# A nanobody on a response regulator domain

The starting design is a nanobody (VHH) that rests its CDR loops and part of its framework against a response regulatory domain-containing protein from Actinomycetes. All structures and binding effects here are computed, and none has been tested by experiment.

Target sequence: MTNVLVLGRERHLVDASIAIITENGFQAIGVTRDEEAFALLDTGQFAAVLVGSGVEFASRPPVKRHAAPHGTVVLEARRVPMQTVQEHVRDEIVPQLRQL

Starting nanobody: EVQLVESGGGLVQPGRSLTLSCAASGFTLRYRSMGWYRQAPGKQRELVAAISKDVTVYADSVKGRFTISRDNAKNSIYLQMNSLRPEDTALYYCARGRRGGKRRGNNVWGQGTQVTVSS

Predicted starting complex, target first:
């Protein structure tokens, strides 16, 4: 089973993302702080980490550095006009998770 | 030899508490990412809690009820489980995270300790 980490800044958006991911047959856990994401990534148990569009540019290299040793794929959400977070995750992210 | 040994599982009524222990030998767990995982029959293994340095993280389903802790002097981690529910019934595993895994390899896992929550 694909296990997904969600890192975002707004809890309600993280939770909305988790709901869509789990609805589509994956396991997910969400965090809002970088150090929490690092602790989880370091377990080596995640196939992918979804980085929310609100996560600062400076935080992205460390996330990739913690993911790389385990082969964890980094997926970066984008801000898409006229698209809800739920629609973006369902339409753009879930298909990428299925390819893992 | 690297080993993780879980203990403290049992049969309890809903609403009660249990403390799980995980003793490590063959390595110093102080500097490692460690976690508690569980697997219910017919379900996939899921993360319950993780600890790395001073940072703890919990699955949403256990937040506020479960607490992971580390005792470096005893080379052990613990899981305090309060307000237990029937859906917490599972085989609970302790695991050490791996670094630099190029293959689908094992993290170091214990044999597990059974927690059964039933009236």
């Amino acid at each position: 089973m694909t296990n997904v980490l969600v890192l975002g800044r707004e809890r309600h958006l993280v939770d909305a993302s988790i709901a869509i991911i789990t609805e589509n047959g994956f396991q997910a856990i969400g965090v809002t702080r970088d150090e929490e994401a690092f602790a989880l990534l370091d377990t080596g148990q995640f196939a992918a980490v979804l980085v929310g569009s609100g996560v600062e540019f400076a935080s992205r290299p460390p996330v990739k550095r913690h993911a790389a040793p385990h082969g964890t794929v980094v997926l970066e959400a984008r801000r898409v006009p006229m698209q809800t977070v739920q629609e973006h995750v369902r339409d753009e992210i879930v298909p990428q998770l299925r390819q893992l | 030899e690297v080993q993780l040994v879980e203990s403290g599982g049992g049969l309890v009524q809903p609403g009660r508490s249990l403390t799980l222990s995980c003793a490590a030998s063959g390595f110093t767990l102080r500097y490692r990412s460690m976690g508690w995982y569980r697997q219910a029959p017919g379900k996939q293994r899921e993360l319950v809690a993780a600890i790395s340095k001073d940072v703890t993280v919990y699955a949403d389903s256990v937040k506020g009820r479960f607490t992971i802790s580390r005792d470096n002097a005893k080379n052990s981690i613990y899981l305090q489980m309060n307000s237990l529910r029937p859906e917490d019934t599972a085989l609970y595993y302790c695991a050490r995270g791996r670094r630099g895994g190029k293959r689908r390899g094992n993290n170091v896992w214990g044999q597990g300790t059974q927690v059964t929550v039933s009236s």

Residues are numbered sequentially along each chain, without an antibody numbering scheme. The binder's S33 in CDR1 and S52, V55 and V57 in CDR2 meet a helical stretch of the target that includes E35, E36, A39, L40 and D42. Framework residues Y37 and W109 lie against the target's loop residue Q45, while the CDR3 backbone hydrogen-bonds to target P69 and H70. Each trial makes one substitution in the binder and is compared with the baseline, the best design so far.

## CDR1 and CDR2 at the helix

S52 sits against target A39, so what does a longer polar side chain do in S52N? It is predicted to weaken binding greatly. The variant has no reliable pose, so crowding by the amide is only a possible explanation.

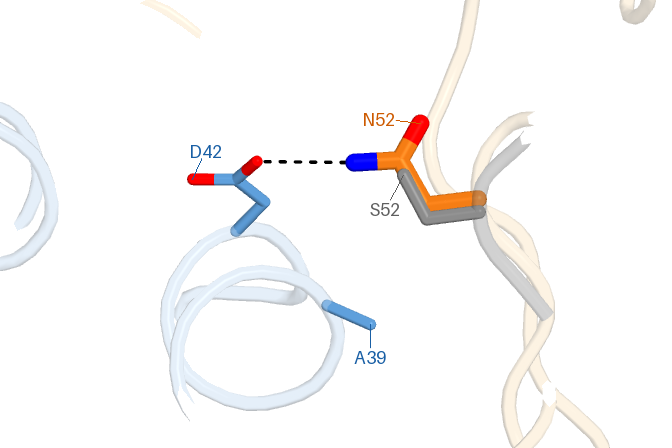
S52N beside target A39 and D42, with the old side chain in gray, the new one in orange and target residues in blue. In every panel, a dashed line is a polar contact in that particular model; the description keeps to bonds found in a majority of the models.

Does S52I, which offers a hydrophobic group to the methyl of target A39, fare differently? The calculation strongly disfavors it too, and again no dependable pose emerges. Two larger residues of opposite character give the same result, which suggests limited room.

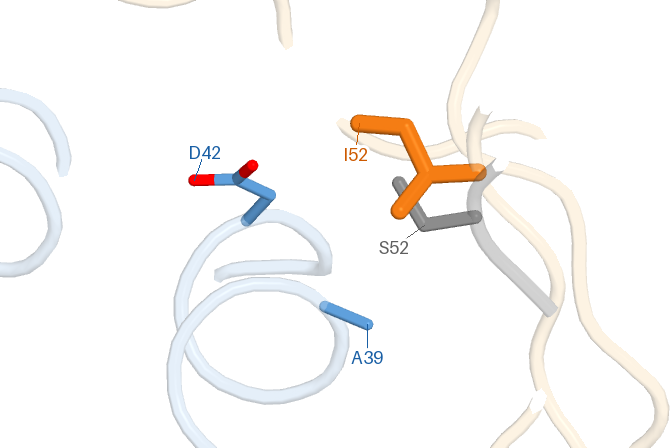
S52I beside target A39 and D42.

S33 hydrogen-bonds to the backbone of target A39 and rests on D42. What happens when S33A removes its hydroxyl? Predicted binding is improved, and S33A enters the baseline. The alanine lies against target D42 and T43, although binder W109 loses its contact with Q45. Burying a hydroxyl means stripping away its water, and the serine's hydrogen bond may not repay that cost.

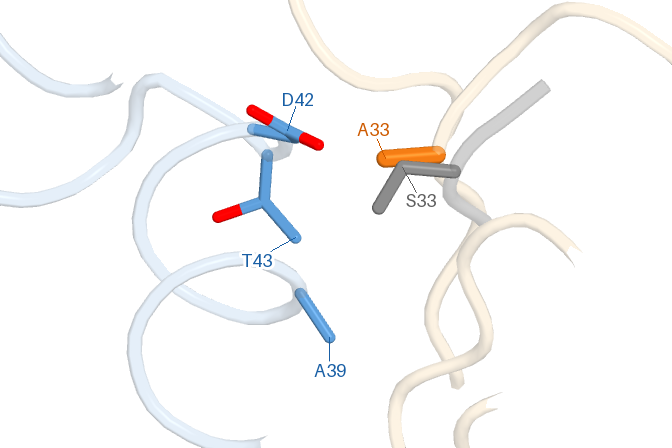
S33A with target A39, D42 and T43.

In this baseline, S52 touches target A39 and also hydrogen-bonds to D42. What if S52Y carries the hydroxyl on an aromatic ring? Predicted binding is sharply reduced. No trustworthy pose remains, but tyrosine probably holds its hydroxyl too far out to stand in for serine.

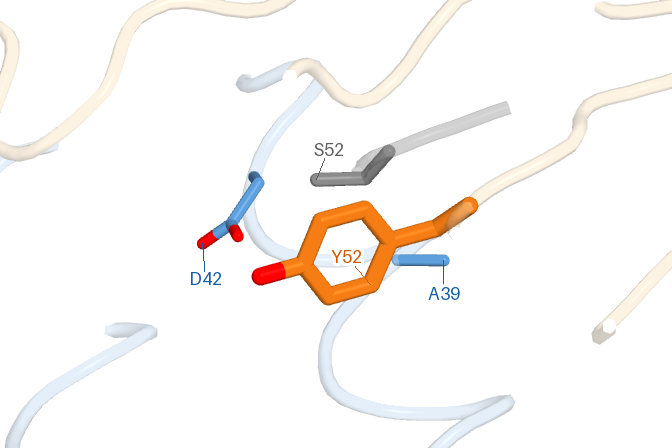
S52Y beside target A39 and D42.

## The end of CDR2 and the target strand

Y58 only grazes I29, on a strand of the target. How does removing its hydroxyl with Y58F play out? Predicted binding is essentially unchanged, so tyrosine stays. Phenylalanine makes the same glancing contact, suggesting that the hydroxyl contributes little.

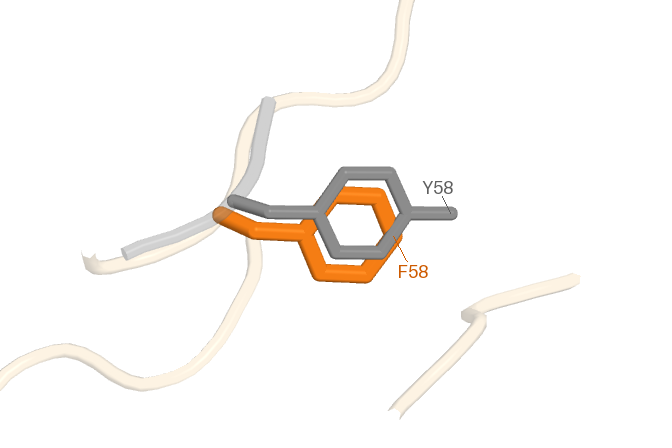
Y58F, with no target residue near enough to draw.

Its neighbor A59 also brushes target I29, so what comes of adding a hydroxyl with A59S? The calculation is indifferent, and the baseline stands. Serine remains at the margin of I29, and binder W109 regains target Q45 without evident benefit.

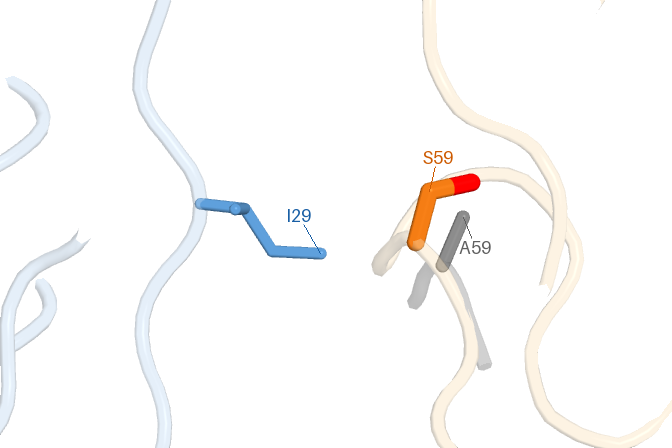
A59S near target I29.

## Along CDR3

G97 lightly touches target D42 and T43. What does G97F do by placing a ring there? It is computed to be highly unfavorable. The ring settles on target T43 and Q45, but the whole pose shifts. Despite some new contacts elsewhere, binder A33 leaves D42 and binder R98 loses a backbone hydrogen bond with T43. The ring seems to fit only by displacing its surroundings.

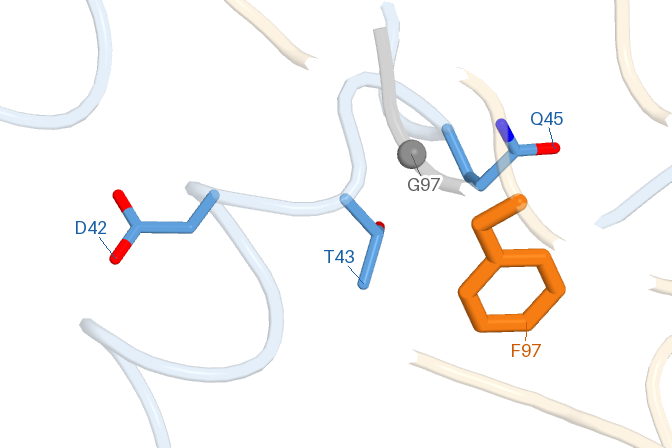
G97F with target D42, T43 and Q45.

Farther along, G100 skims target P69. Does the negative charge of G100D matter? Predicted binding stays about the same, and glycine is retained. Aspartate skims P69 just as lightly, so its charge probably remains in water.

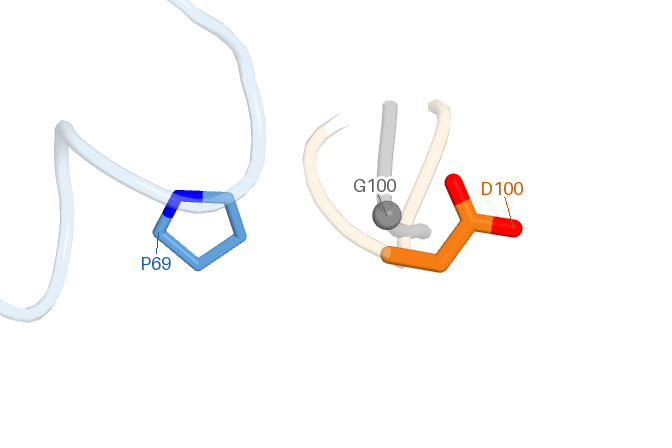
G100D near target P69.

What about R99K, which exchanges one positive residue for another at a faint contact with target H70? It is computed to be neutral and is not adopted. Lysine brushes target P69 and H70, and nothing here seems to require arginine.

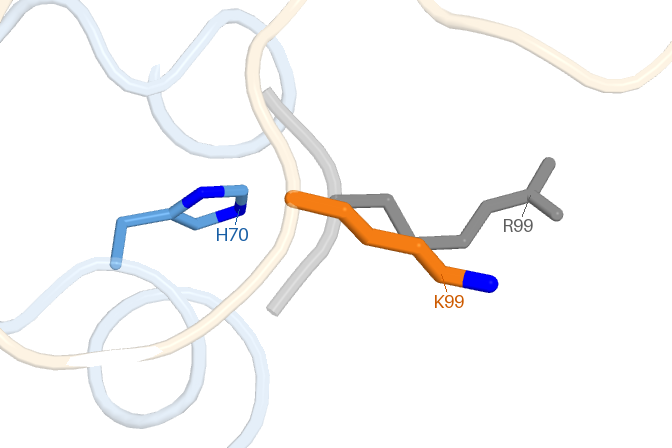
R99K near target H70.

## Around the helix face

V57 in CDR2 lies against target E36 and L40. How does this patch receive the polar ring of V57H? Predicted binding falls steeply. The variant cannot be placed with confidence; histidine may be too large or too polar for the spot.

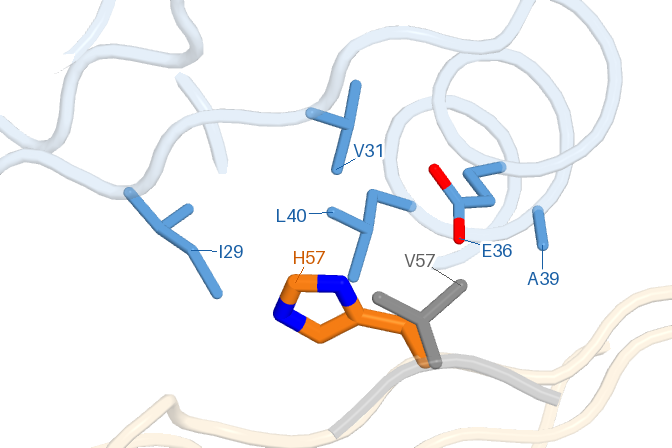
V57H overlaid on the baseline pose, with target I29, V31, E36, A39 and L40.

And V57L, which keeps a hydrocarbon at the same contact with target E36 and L40? This too is strongly disfavored by the calculation, with no settled pose. Polarity cannot explain both results, so valine's compact, beta-branched shape is the likelier requirement.

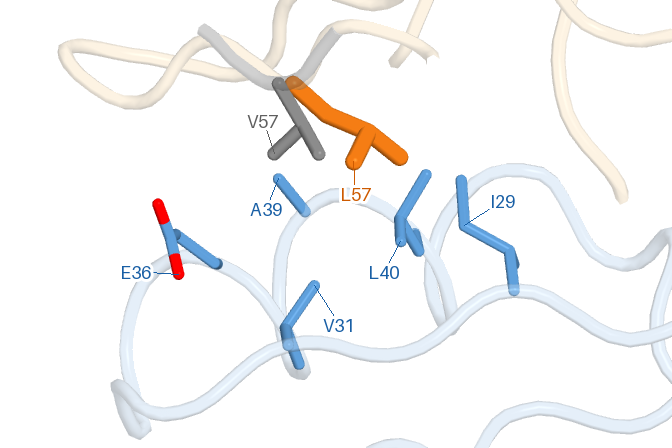
V57L overlaid on the baseline pose, with target I29, V31, E36, A39 and L40.

Back where G97 grazes target D42 and T43, how does the flexible aliphatic chain of G97L fare? It is predicted to weaken binding severely. There is no reliable pose to inspect, but the parallel with phenylalanine points to excess bulk.

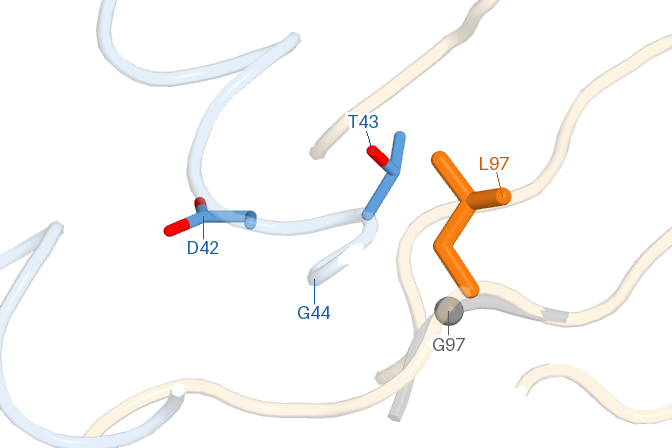
G97L overlaid on the baseline pose, with target D42, T43 and G44.

## CDR3 and CDR2 across the interface

G105 in CDR3 has no lasting contact with the target. What does the same exchange do here, as G105L? Predicted binding hardly moves, and the baseline is kept. Leucine finds no steady partner either, though binder W109 returns to target Q45. Bulk appears harmless where it meets nothing.

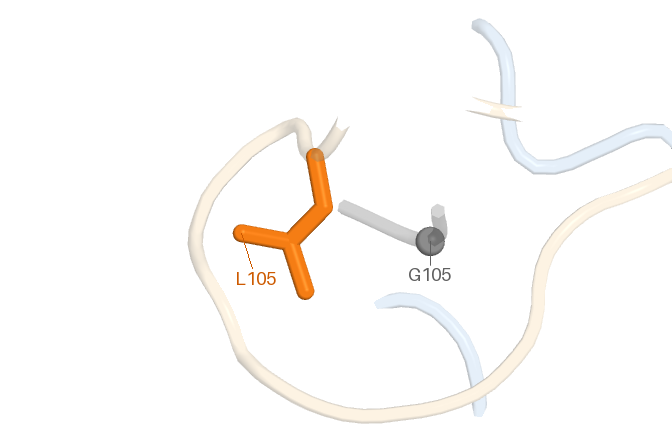
G105L with the baseline binder overlaid on the new pose and no target residue near enough to draw.

Valine is only modestly larger than serine, so what does S52V do where S52 touches target A39 and bonds to D42? The substitution is computed to be very unfavorable. Valine keeps the A39 contact but cannot hydrogen-bond to D42, and the backbone bond between binder R98 and target T43 also disappears. Taken together, the variants at position 52 suggest a need for both small size and a well-placed hydroxyl.

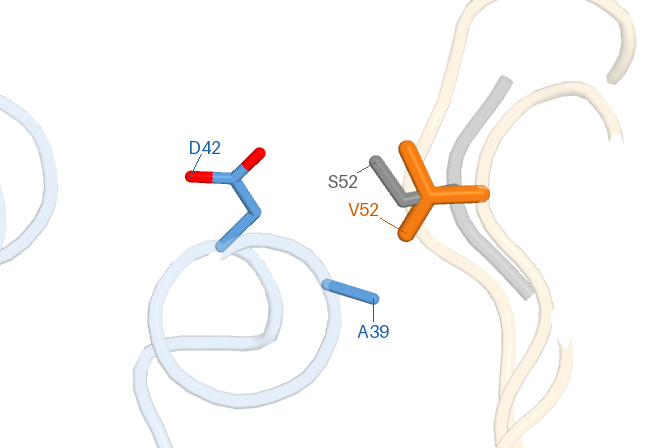
S52V beside target A39 and D42.

G101 shares a backbone hydrogen bond with target P69. What follows when G101S gives it a side chain? The calculation shows no clear preference, so glycine remains. Serine gives up that bond and only brushes target H70 and G71. New contacts from binder R98 to target G44, and from binder N107 and W109 to target Q45, may compensate.

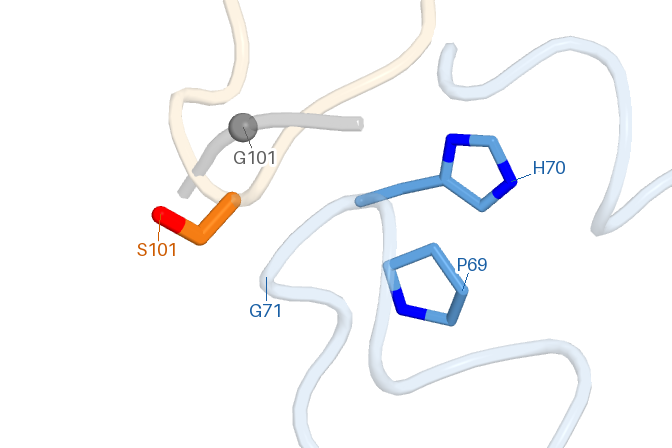
G101S with target P69, H70 and G71.

V55 in CDR2 rests on target E35 and A39. What does V55R do by bringing a positive charge to this acidic stretch? Predicted binding is greatly reduced. No convincing pose is found; perhaps the long side chain cannot fit where valine sits, whatever the attraction between charges.

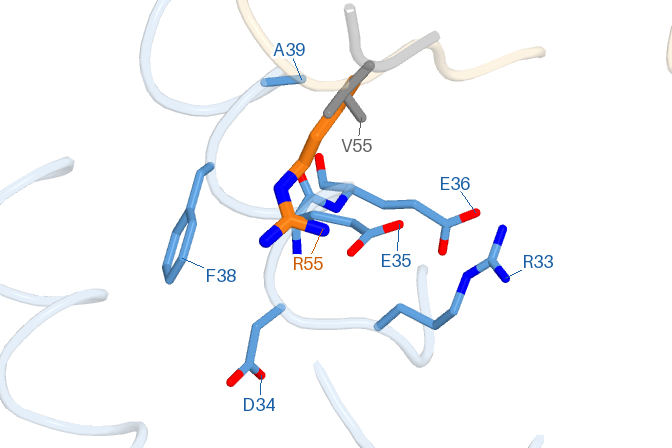
V55R overlaid on the baseline pose, with target R33, D34, E35, E36, F38 and A39.

Returning to G101 and its backbone bond with target P69, what does the bulkier G101I bring? Predicted binding is about level, and the substitution is set aside. Isoleucine skims target A68 through G71, while binder G100 takes over the bond to P69. Binder R98 and N107 again reach target G44 and Q45, respectively. This part of CDR3 seems able to trade one contact for another.

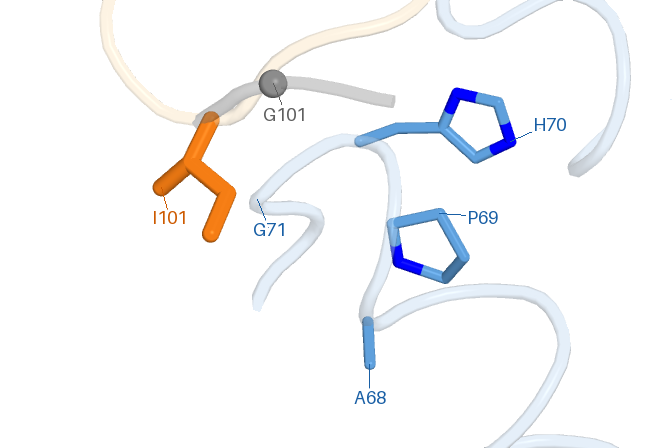
G101I with target A68, P69, H70 and G71.

## CDR3 and the loop after the helix

What happens when G97A adds a single methyl at glycine's light contact with target D42 and T43? It is predicted to strengthen binding, and the baseline becomes S33A+G97A. Alanine nestles against T43. Binder N107 now hydrogen-bonds to target Q45 and the T43 backbone, and binder W109 meets Q45, although R98 loses its backbone bond with T43. A methyl plausibly fills a gap too small for leucine or phenylalanine.

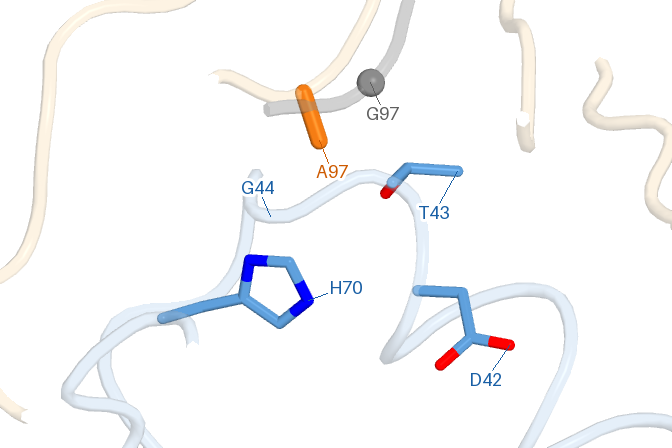
G97A with target D42, T43, G44 and H70.

N107 now lies against target Q45 as well as bonding to it and to T43. What does N107L do, with a similar size but no polar group? The calculation favors it, and it is carried forward. Leucine lies over target G44 and Q45, binder Y37 gains a hydrogen bond to Q45, and binder L47 reaches target I29. Meanwhile binder A97 loses its close contact with T43, and binder D60 loses both a salt bridge to target R11 and a like-charge approach to D15. Covering the loop with a nonpolar group while Y37 satisfies Q45 may explain the gain, though so many shifts leave the cause uncertain.

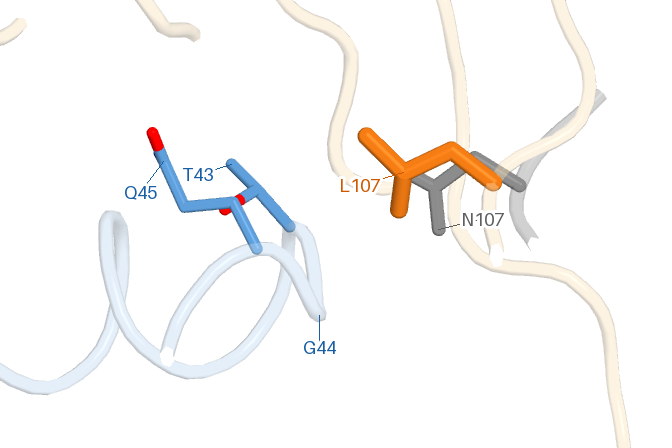
N107L with target T43, G44 and Q45.

## The whole interface

The best design overall is S33A+G97A+N107L. Its predicted binding is far better than that of the start, and its interface is modeled with confidence.

Final nanobody: EVQLVESGGGLVQPGRSLTLSCAASGFTLRYRAMGWYRQAPGKQRELVAAISKDVTVYADSVKGRFTISRDNAKNSIYLQMNSLRPEDTALYYCARARRGGKRRGNLVWGQGTQVTVSS

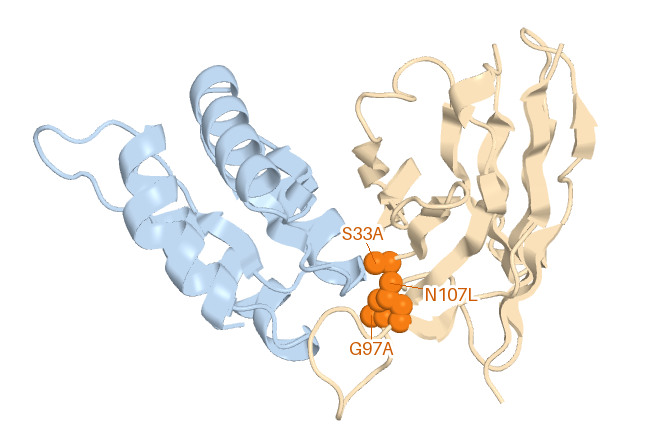
The final complex, with the target in pale blue, the binder in pale orange and the side chains that differ from the start as orange spheres.

Against the target's helix, the predictions favor compact binder residues: alanine at 33 on D42 and T43, serine at 52 touching A39 and bonding to D42, valine at 55 on E35 and A39, and valine at 57 on E36 and L40. Near the helix end they favor alanine at binder position 97. Over the target's G44 and Q45 they favor leucine at 107, with framework Y37 supplying a hydrogen bond to Q45.

The substitutions tried at binder positions 58, 59, 99, 100, 101 and 105 make little predicted difference. What the calculations advise against is replacing the serine at 52, enlarging the valines at 55 and 57, or putting a bulky residue at 97, even when the new charge or hydrophobicity looks well matched to the target.